# Designing an antibody Fv against a PPOX class probable F420-dependent enzyme

The target, a PPOX class probable F420-dependent enzyme from Actinomycetes (its residues carry no prefix): MTALPEAARALVDAPEFAVLATGERHQCVMWVGRDGDELFMVTKDFRRQARDVAADPRVSVVLYARDKPQHYARIEGVARLESEGATALMDRLALAYTGAPHVVADPAQETSRVVLRITPDKVAVYGSPR

The starting Fv (H: marks the heavy chain and L: the light, each numbered sequentially): VH: EVQLVESGGGLVQPGGSLRLSCAASGFTYSNHVIHWVRQAPGKGLEWVARINPRNDYTNYADSVKGRFTISADTSKNTAYLQMNSLRAEDTAVYYCARMLIKNLSISSIYWGQGTLVTVSS VL: DIQMTQSPSSLSASVGDRVTITCRASQDISSWLAWYQQKPGKAPKLLIYSASSLQSGVPSRFSGSGSGTDFTLTISSLQPEDFATYYCQQFGSPPDTFGQGTKVEIK

Structure prediction before any mutation:
């Protein structure tokens, strides 16, 4: 595991939107959080990014400052899928990105959610945050 | 010291408009949600609207949808509530509240002192 | 909409008493609940956020507990400055509804 530089932590904690690259050429925009220097995202087990990670756990993540895009982080690492705690983490991500948790009336909609947990092994930060 | 100051309240006739402001000071840059909450004389608290200024995600109480608009100007660290088509039942003290989000959780909520809106003929 | 029901609507208590106020949500809100104190003519003051986390600067005699639908605010030893109205608020799902309030009065 590679420690995240302070500038990369700041991009995650802002929060900025993340671009997740999986498989050969699949990229998608994701909400991202961190537990220490480990990243996490929440998706559904049938989505392309989850299936790609199941087949090949190598991932790349880019986050950029929306007000200064030349300031960004590139994070490469290994992802794993976890089903435990996905609903709680989704609520916390929703709070941070939208201002409200994602509490649903129908729990059946939550059975497909999985955590994409990413252990960084290469981190680069570009530009100045201000 | 974190401080929130509301302004723009006053007396207005039914059907009229007012724009409330909530100026914040003592904040460093942070992820947050701004709420407007009102309290009619002698009554409890009623949530009115919220905005996440970074993403412009907004929600409104059903009682004000279509009539009130919440907005924020991050360069001035100020939130606004545009109130149109005012009704007598909109008479209340209007508070702004700023909910700070850190580590994917609520870390604090600060309130202003309120501004009175009276809607009367 | 999620309805929040507080109990009791009012209570009378003496300095030193243990006071318990409950709040019940009409559906599961996990721990997305805050407790406020409000004195006449003043803005609400945050006591507890996320059901059980004590706000900085709030005396430790205040505590919150619960998750799901049933929540409790406890004042372990009531002080003269604690006579006020207390509200819960949920923010698990908009609209971010408040309970109706509990007035704590001097006996």
């Amino acid at each position: 595991m590679t420690a995240l530089p302070e500038a990369a932590r700041a991009l995650v904690d802002a929060p900025e939107f993340a671009v997740l690259a999986t498989g050969e050429r699949h990229q998608c925009v994701m909400w991202v959080g961190r537990d220490g220097d480990e990243l996490f995202m929440v998706t559904k087990d049938f989505r392309r990014q989850a299936r790609d990670v199941a087949a090949d756990p190598r991932v790349s993540v880019v986050l950029y400052a929306r007000d200064k895009p030349q300031h960004y982080a590139r994070i490469e690492g290994v992802a794993r899928l976890e089903s435990e705690g996905a609903t709680a983490l989704m609520d916390r991500l929703a709070l941070a990105y939208t201002g409200a948790p994602h509490v649903v009336a129908d729990p059946a909609q939550e059975t497909s959610r999985v955590v994409l947990r990413i252990t960084p092994d290469k981190v680069a930060v570009y530009g100045s945050p201000r | 010291e974190v401080q929130l100051v509301e302004s723009g309240g006053g007396l207005v006739q039914p059907g009229g408009s007012l724009r409330l402001s909530c100026a914040a000071s003592g904040f460093t840059y942070s992820n947050h949600v701004i709420h407007w909450v009102r309290q009619a004389p002698g009554k409890g608290l009623e949530w009115v609207a919220r905005i996440n200024p970074r993403n412009d995600y907004t929600n409104y109480a059903d009682s004000v949808k279509g009539r009130f608009t919440i907005s924020a100007d991050t360069s001035k660290n100020t939130a606004y509530l545009q109130m149109n088509s005012l009704r007598a039942e909109d008479t209340a003290v209007y508070y702004c509240a700023r909910m700070l989000i850190k580590n994917l959780s609520i870390s604090s909520i600060y309130w202003g002192q309120g501004t009175l809106v009276t809607v009367s003929s | 909409d999620i309805q929040m029901t507080q109990s009791p609507s009012s209570l009378s208590a003496s300095v030193g008493d243990r006071v318990t106020i409950t709040c019940r949500a009409s559906q599961d809100i996990s721990s997305w609940l805050a407790w406020y104190q409000q004195k006449p003519g003043k803005a609400p003051k945050l006591l507890i956020y996320s059901a059980s986390s004590l706000q900085s600067g709030v005396p430790s005699r205040f505590s919150g507990s619960g998750s799901g639908t049933d929540f409790t605010l406890t004042i372990s030893s009531l002080q003269p400055e604690d006579f006020a109205t207390y509200y819960c608020q949920q923010f698990g799902s908009p609209p971010d509804t408040f309970g109706q309030g509990t007035k704590v009065e001097i006996k």

None of these antibodies has been made or assayed, so all structures and binding outcomes are predictions.

## Round 1

What does H:N52->D/H:N55->L/H:L104->I do to the starting design, the first baseline?

Result: Predicted affinity decreases sharply. In the baseline, H:N52 rests against T98, H:N55 hydrogen-bonds to R66 and the Y97 backbone, and H:L104 lies against F40 and R92. Leucine cannot make the side-chain hydrogen bonds of H:N55, which may contribute. However, the variant cannot be placed reliably on the target, so its contacts are unknown.

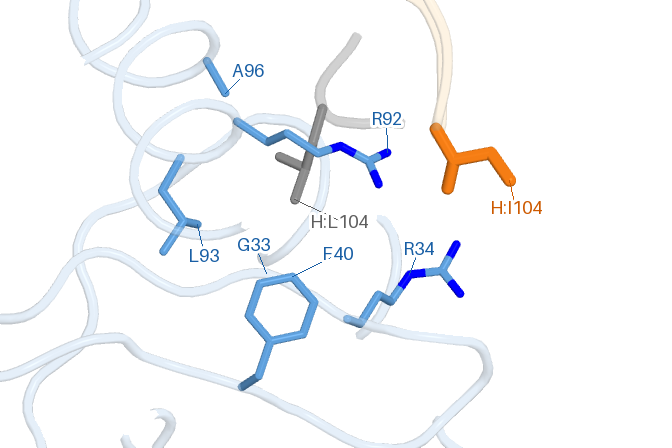
H:L104->I overlaid on the baseline pose near F40, R92 and A96, with the old side chain gray, the new one orange and target residues blue. Dashes in these pictures mark polar contacts in a single prediction; a bond that most other predictions lack is treated as absent in the text.

## Round 2

How does H:Y57->H/H:I101->F/H:L104->G fare?

Result: It is a much poorer predicted binder, with no dependable binding position. The baseline sets H:Y57 against T98 and H:I101 against the helical residues L95 and A96. Glycine removes the H:L104 side chain that meets F40 and R92, a plausible cost that cannot be separated from the other changes.

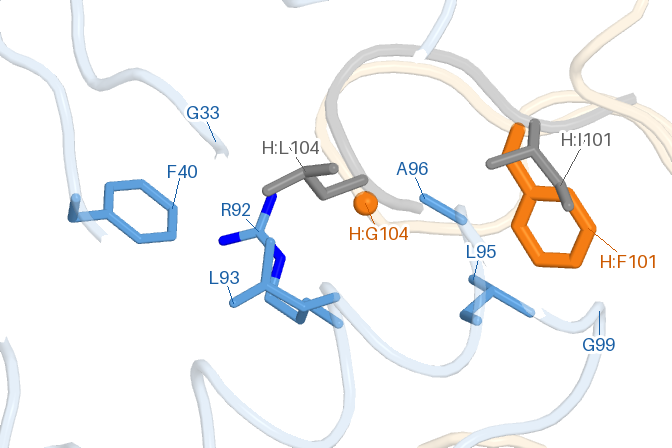
H:L104->G/H:I101->F overlaid on the baseline pose, with F40, R92, L95 and A96.

## Round 3

What happens with H:N103->Y/H:S105->L/H:I106->F, all in CDR-H3?

Result: The variant is predicted to bind far worse. Originally, the H:N103 backbone hydrogen-bonds to R92, H:S105 grazes L95 and H:I106 presses against it. Three larger side chains may crowd the loop against this helix, though the new arrangement is too uncertain to confirm that.

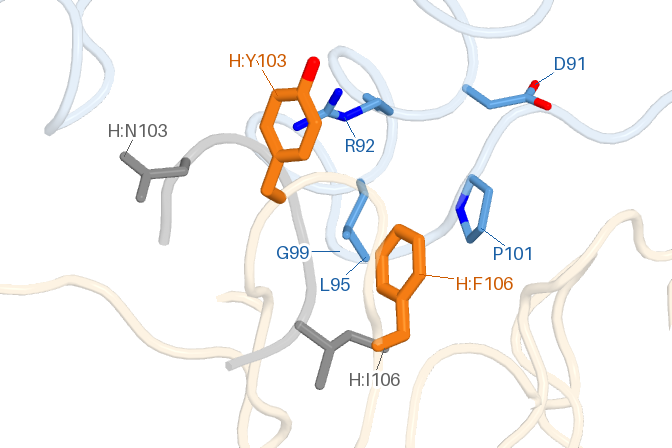
H:N103->Y/H:I106->F on the baseline pose, beside D91, R92 and L95.

## Round 4

What is the effect of H:V33->K/H:N52->L/H:R54->V?

Result: The set is predicted to be strongly deleterious, and no trustworthy complex emerges. In the baseline, H:R54 forms a salt bridge with E16 and hydrogen-bonds to the backbone of A14 and P15. A valine side chain can do neither. Lysine also brings length and charge to where H:V33 meets G99. Either could hurt, and the effect of leucine beside T98 cannot be read separately.

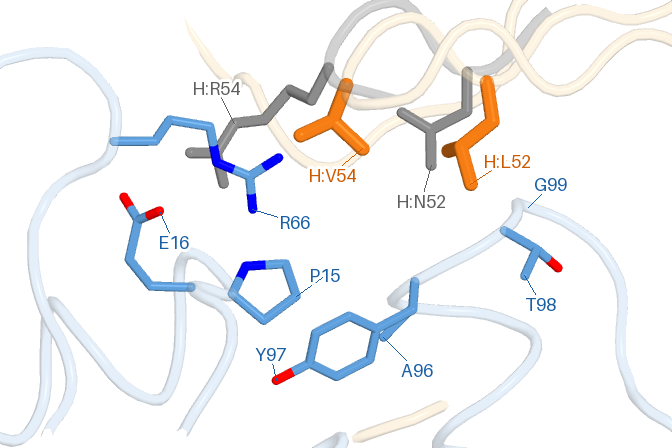
H:R54->V/H:N52->L on the baseline pose, with P15, E16, R66 and T98.

## Round 5

How does H:V33->R/H:R54->M/L:G92->M compare with the baseline?

Result: Predicted affinity decreases greatly, and the binding geometry is unresolved. Methionine lacks the charge that pairs H:R54 with E16, and a long, positive side chain again replaces the valine beside G99. L:G92, which only brushes P101 and V103, gains bulk as well. Any of these might be responsible.

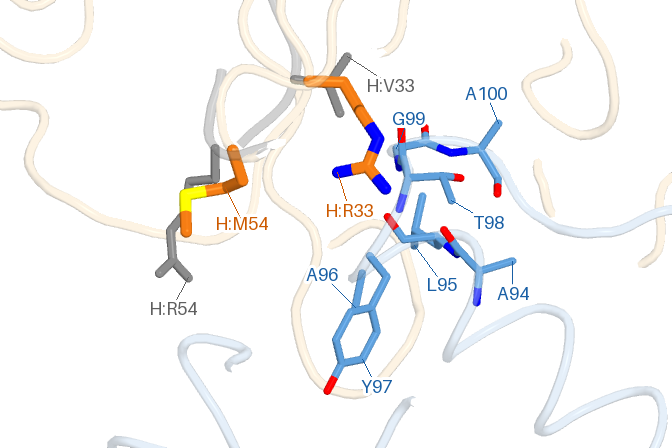
H:R54->M/H:V33->R on the baseline pose, with the target stretch from A94 to A100.

## Round 6

What does H:I101->M do by itself?

Result: It gives a poorer predicted binder. Methionine keeps the contact with L95 but loses A96, and elsewhere the hydrogen bond from H:N55 to R66 disappears. Both side chains are hydrophobic, which suggests that the branched shape of isoleucine fits this helix better than a flexible, unbranched chain.

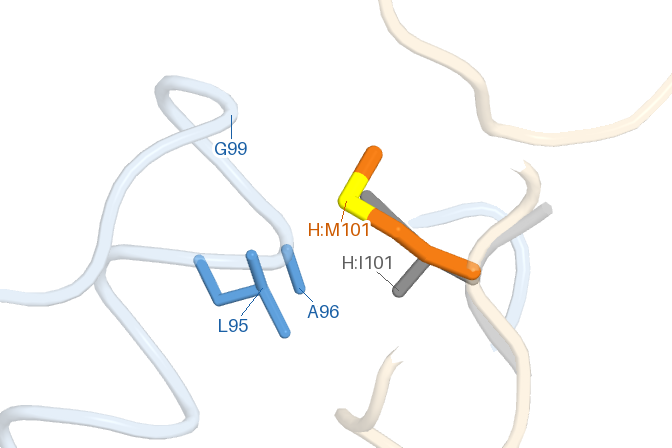
H:I101->M beside L95, A96 and G99.

## Round 7

What follows from H:R50->D in CDR-H2?

Result: The design is predicted to bind much worse and can no longer be positioned with confidence. H:R50 hydrogen-bonds to the G99 backbone and lies against A100. Aspartate is shorter, oppositely charged and unable to donate that bond. As the sole change, it suggests that the reach or chemistry of arginine matters here.

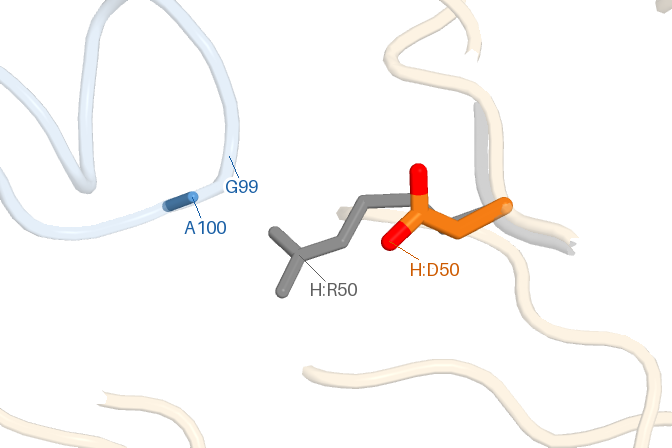
H:R50->D overlaid on the baseline pose, next to G99 and A100.

## Round 8

How does the design respond to H:N31->G/H:I101->L/H:L104->Y?

Result: Predicted affinity decreases steeply. Glycine removes the H:N31 side chain, at a position that touches P15 and hydrogen-bonds to the A96 backbone. The other changes reshape the CDR-H3 surface facing F40, R92, L95 and A96. The modelled complex is too doubtful to show which matters most.

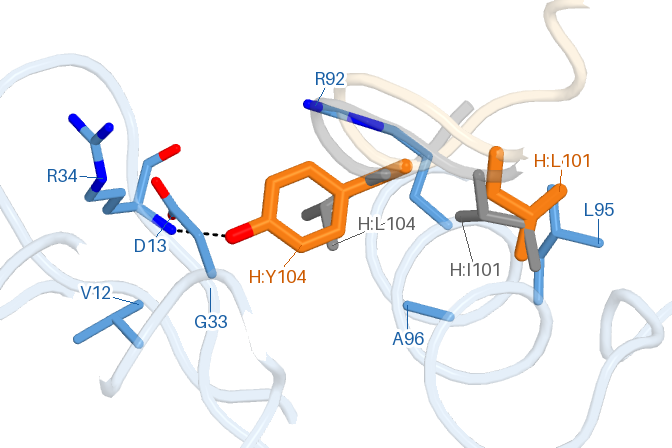
H:L104->Y/H:I101->L with D13, R92, L95 and A96.

## Round 9

What comes of H:S30->D/H:D56->G/L:W32->Y?

Result: This is a better predicted binder, and all three changes enter the baseline. H:30 makes no stable target contact before or after, while H:G56 gains a glancing touch on R66. L:Y32 keeps the contacts of tryptophan with D91 and P101 but gives up L95.

CDR-H2 also readjusts. The H:R50 hydrogen bond moves from the backbone of G99 to that of T98, and H:N52 trades its T98 contact for a bond to the A96 backbone. H:Y57 reaches F17, and H:R54 loses its bond to P15. The flexibility of glycine may let this loop settle differently, but no single change can be credited.

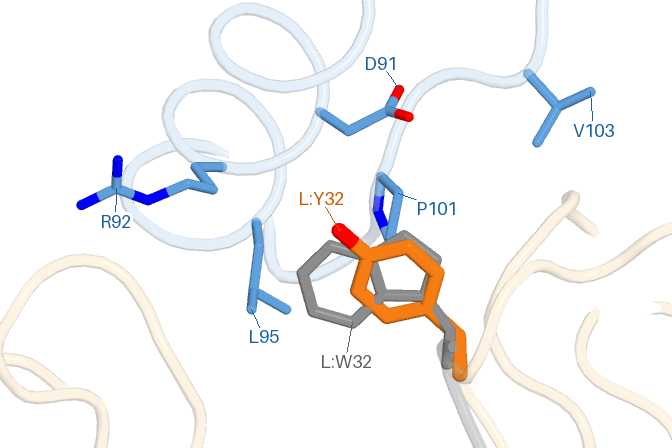
L:W32->Y among D91, L95, P101 and V103.

## Round 10

What does H:R50->T/H:R54->S/L:Y32->F do to this baseline?

Result: It is predicted to be highly deleterious, leaving the placement of the antibody uncertain. Threonine and serine are probably too short to replace the arginines, which reach the T98 backbone from H:50, and A14 and E16 from H:54. Phenylalanine removes a hydroxyl from the ring near D91 and P101, with unknown effect.

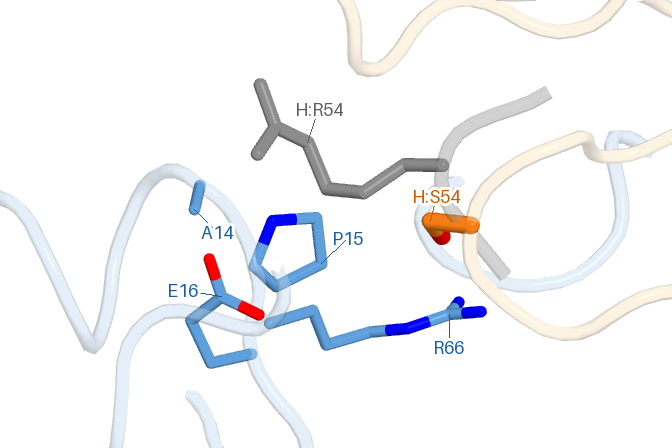
H:R54->S on the baseline pose, with A14, P15, E16 and R66.

## Round 11

How does H:R50->K/H:N55->G/H:I101->Y turn out?

Result: It is a far poorer predicted binder, whose contacts cannot be assigned. Lysine retains the charge of H:R50 but may not reproduce its bond to the T98 backbone. Glycine strips H:N55 of the side chain that meets F17 and the Y97 backbone, and tyrosine may be too bulky beside L95 and A96.

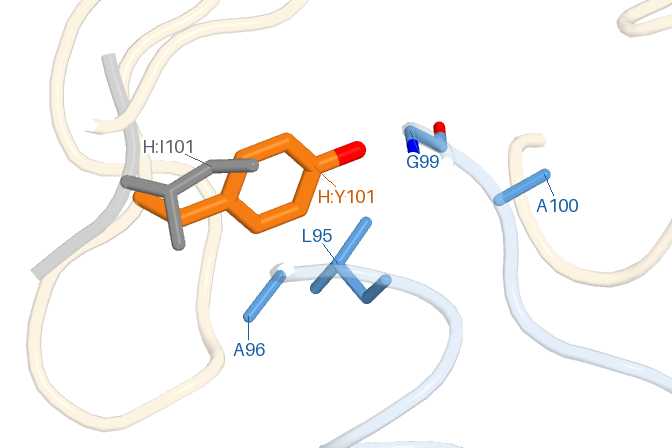
H:I101->Y on the baseline pose, near L95, A96 and G99.

## Round 12

What is the effect of H:N52->L alone?

Result: Predicted affinity increases, and the leucine joins the baseline. Asparagine hydrogen-bonds to the backbone of A96 and Y97, whereas leucine lies across Y97, T98 and G99. Nearby, H:N55 regains its bond to R66, and H:R54 leans on R66 despite their like charges. H:Y57 loses its contacts with the target's F17 and W31.

A nonpolar side chain may cover this end of the helix without the cost of pulling water off an amide. The same change is part of the losing set in round 4, so a poor combination need not rule out each of its members.

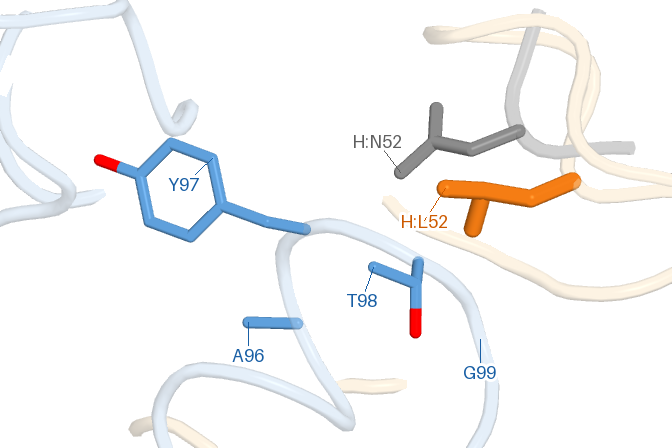
H:N52->L beside A96, Y97, T98 and G99.

## Round 13

What happens with H:L104->E/L:D28->N/L:Y32->F?

Result: The variant is predicted to bind far worse, despite new contacts. H:E104 still meets F40 and R92, adds A96 and forms a salt bridge with R92, but it also sits near the negatively charged D13. L:N28 bonds to the V104 backbone and touches A105, L:F32 adds D91 to the P101 and V103 contacts, and L:G92 gains backbone bonds with H102 and V103.

Meanwhile, H:L52 loses Y97 and H:N55 loses F17. Burying a carboxylate near D13 may outweigh the gains, although that change is not tested alone.

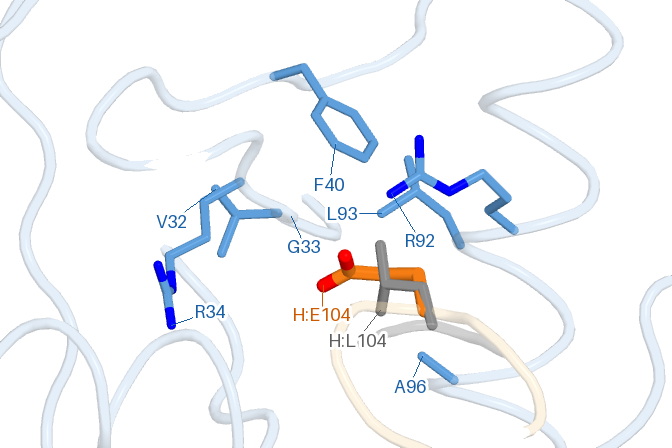
H:L104->E among F40, R92, L93 and A96.

## Round 14

How does H:R50->N/H:L104->T/L:Y32->W fare?

Result: Predicted affinity decreases sharply, with no reliable picture of the complex. Asparagine probably lacks the reach of H:R50 toward T98 and G99, and threonine offers F40 and R92 less nonpolar surface than leucine. The part played by tryptophan, near P101, cannot be separated here.

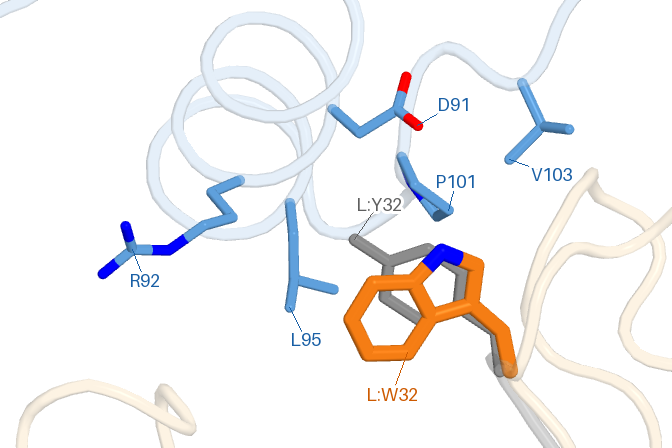
L:Y32->W overlaid on the baseline pose, with D91, L95, P101 and V103.

## Round 15

What does H:I106->F do on its own?

Result: The change is predicted to be deleterious. Isoleucine sits firmly against L95, while the larger phenylalanine only skims it. The rigid, flat ring seems to fit less well than a branched aliphatic chain, which may also account for part of the loss in round 3.

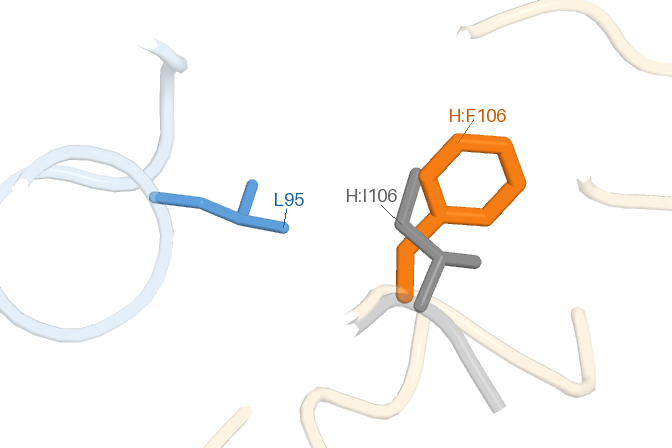
H:I106->F next to L95.

## Round 16

How does H:Y57->I compare with the baseline?

Result: It is predicted to be roughly neutral, and tyrosine stays. Isoleucine keeps the contact with T98 and loses the one with Y97. In this baseline, the ring and its hydroxyl appear to add little that an aliphatic side chain cannot supply.

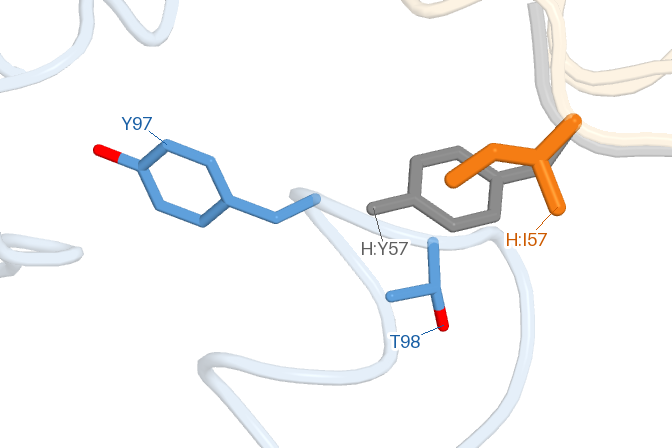
H:Y57->I beside Y97 and T98.

## Round 17

What follows from L:Y32->W alone?

Result: Predicted affinity is about the same, so the baseline keeps tyrosine. Tryptophan retains P101 and exchanges V103 for D91, R92 and L95. L:G92 gains backbone bonds with H102 and V103, and L:P94 meets H102. The contacts do not explain why this broader footprint brings no gain. The tie hints that the heavy-chain changes drive the outcomes of rounds 9 and 14.

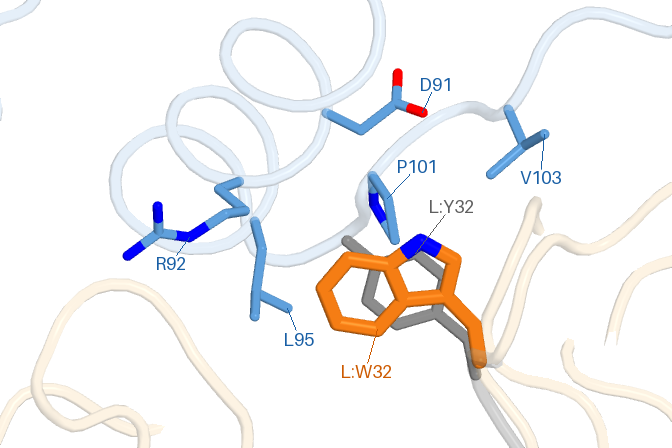
L:Y32->W among D91, R92, L95, P101 and V103.

## What does this target want from a binder?

The best design is the baseline from round 12. It carries H:S30->D/H:N52->L/H:D56->G/L:W32->Y and is a far better predicted binder than the start, with a confidently modelled interface.

Its sequence: VH: EVQLVESGGGLVQPGGSLRLSCAASGFTYDNHVIHWVRQAPGKGLEWVARILPRNGYTNYADSVKGRFTISADTSKNTAYLQMNSLRAEDTAVYYCARMLIKNLSISSIYWGQGTLVTVSS VL: DIQMTQSPSSLSASVGDRVTITCRASQDISSYLAWYQQKPGKAPKLLIYSASSLQSGVPSRFSGSGSGTDFTLTISSLQPEDFATYYCQQFGSPPDTFGQGTKVEIK

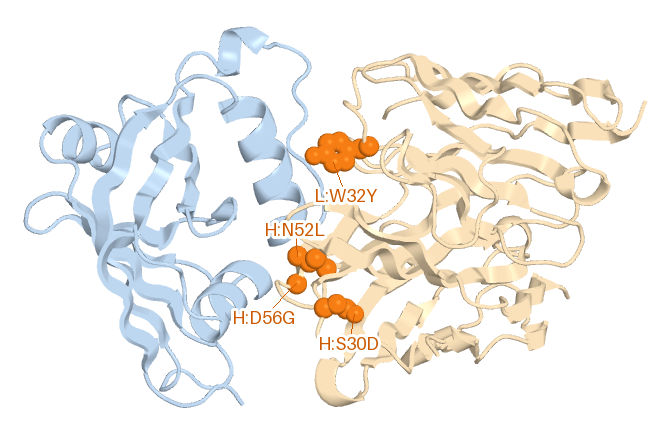
The whole final complex, with the target pale blue, the binder pale orange and side chains that differ from the start as orange spheres.

The predictions favor branched, nonpolar side chains along the target's R92 to G99 stretch: H:L104 at F40 and R92, H:I101 and H:I106 at L95, and H:L52 across Y97, T98 and G99. Single changes support these choices except at H:104, which is varied only in combinations.

Around that patch, they favor polar groups that reach the target's backbone. H:R50 bonds to T98, H:N31 to A96 and H:N55 to Y97, while H:R54 bonds to A14 and P15 and pairs with the charge of E16. Of these, only H:R50 is tested alone. There is more freedom at H:57, which accepts tyrosine or isoleucine, and at L:32, which accepts tyrosine or tryptophan.

The predictions argue against aspartate at H:50, methionine at H:101 and phenylalanine at H:106. Less directly, they discourage long, positive side chains at H:33, an acidic or very small residue at H:104, and any loss of the arginine at H:54.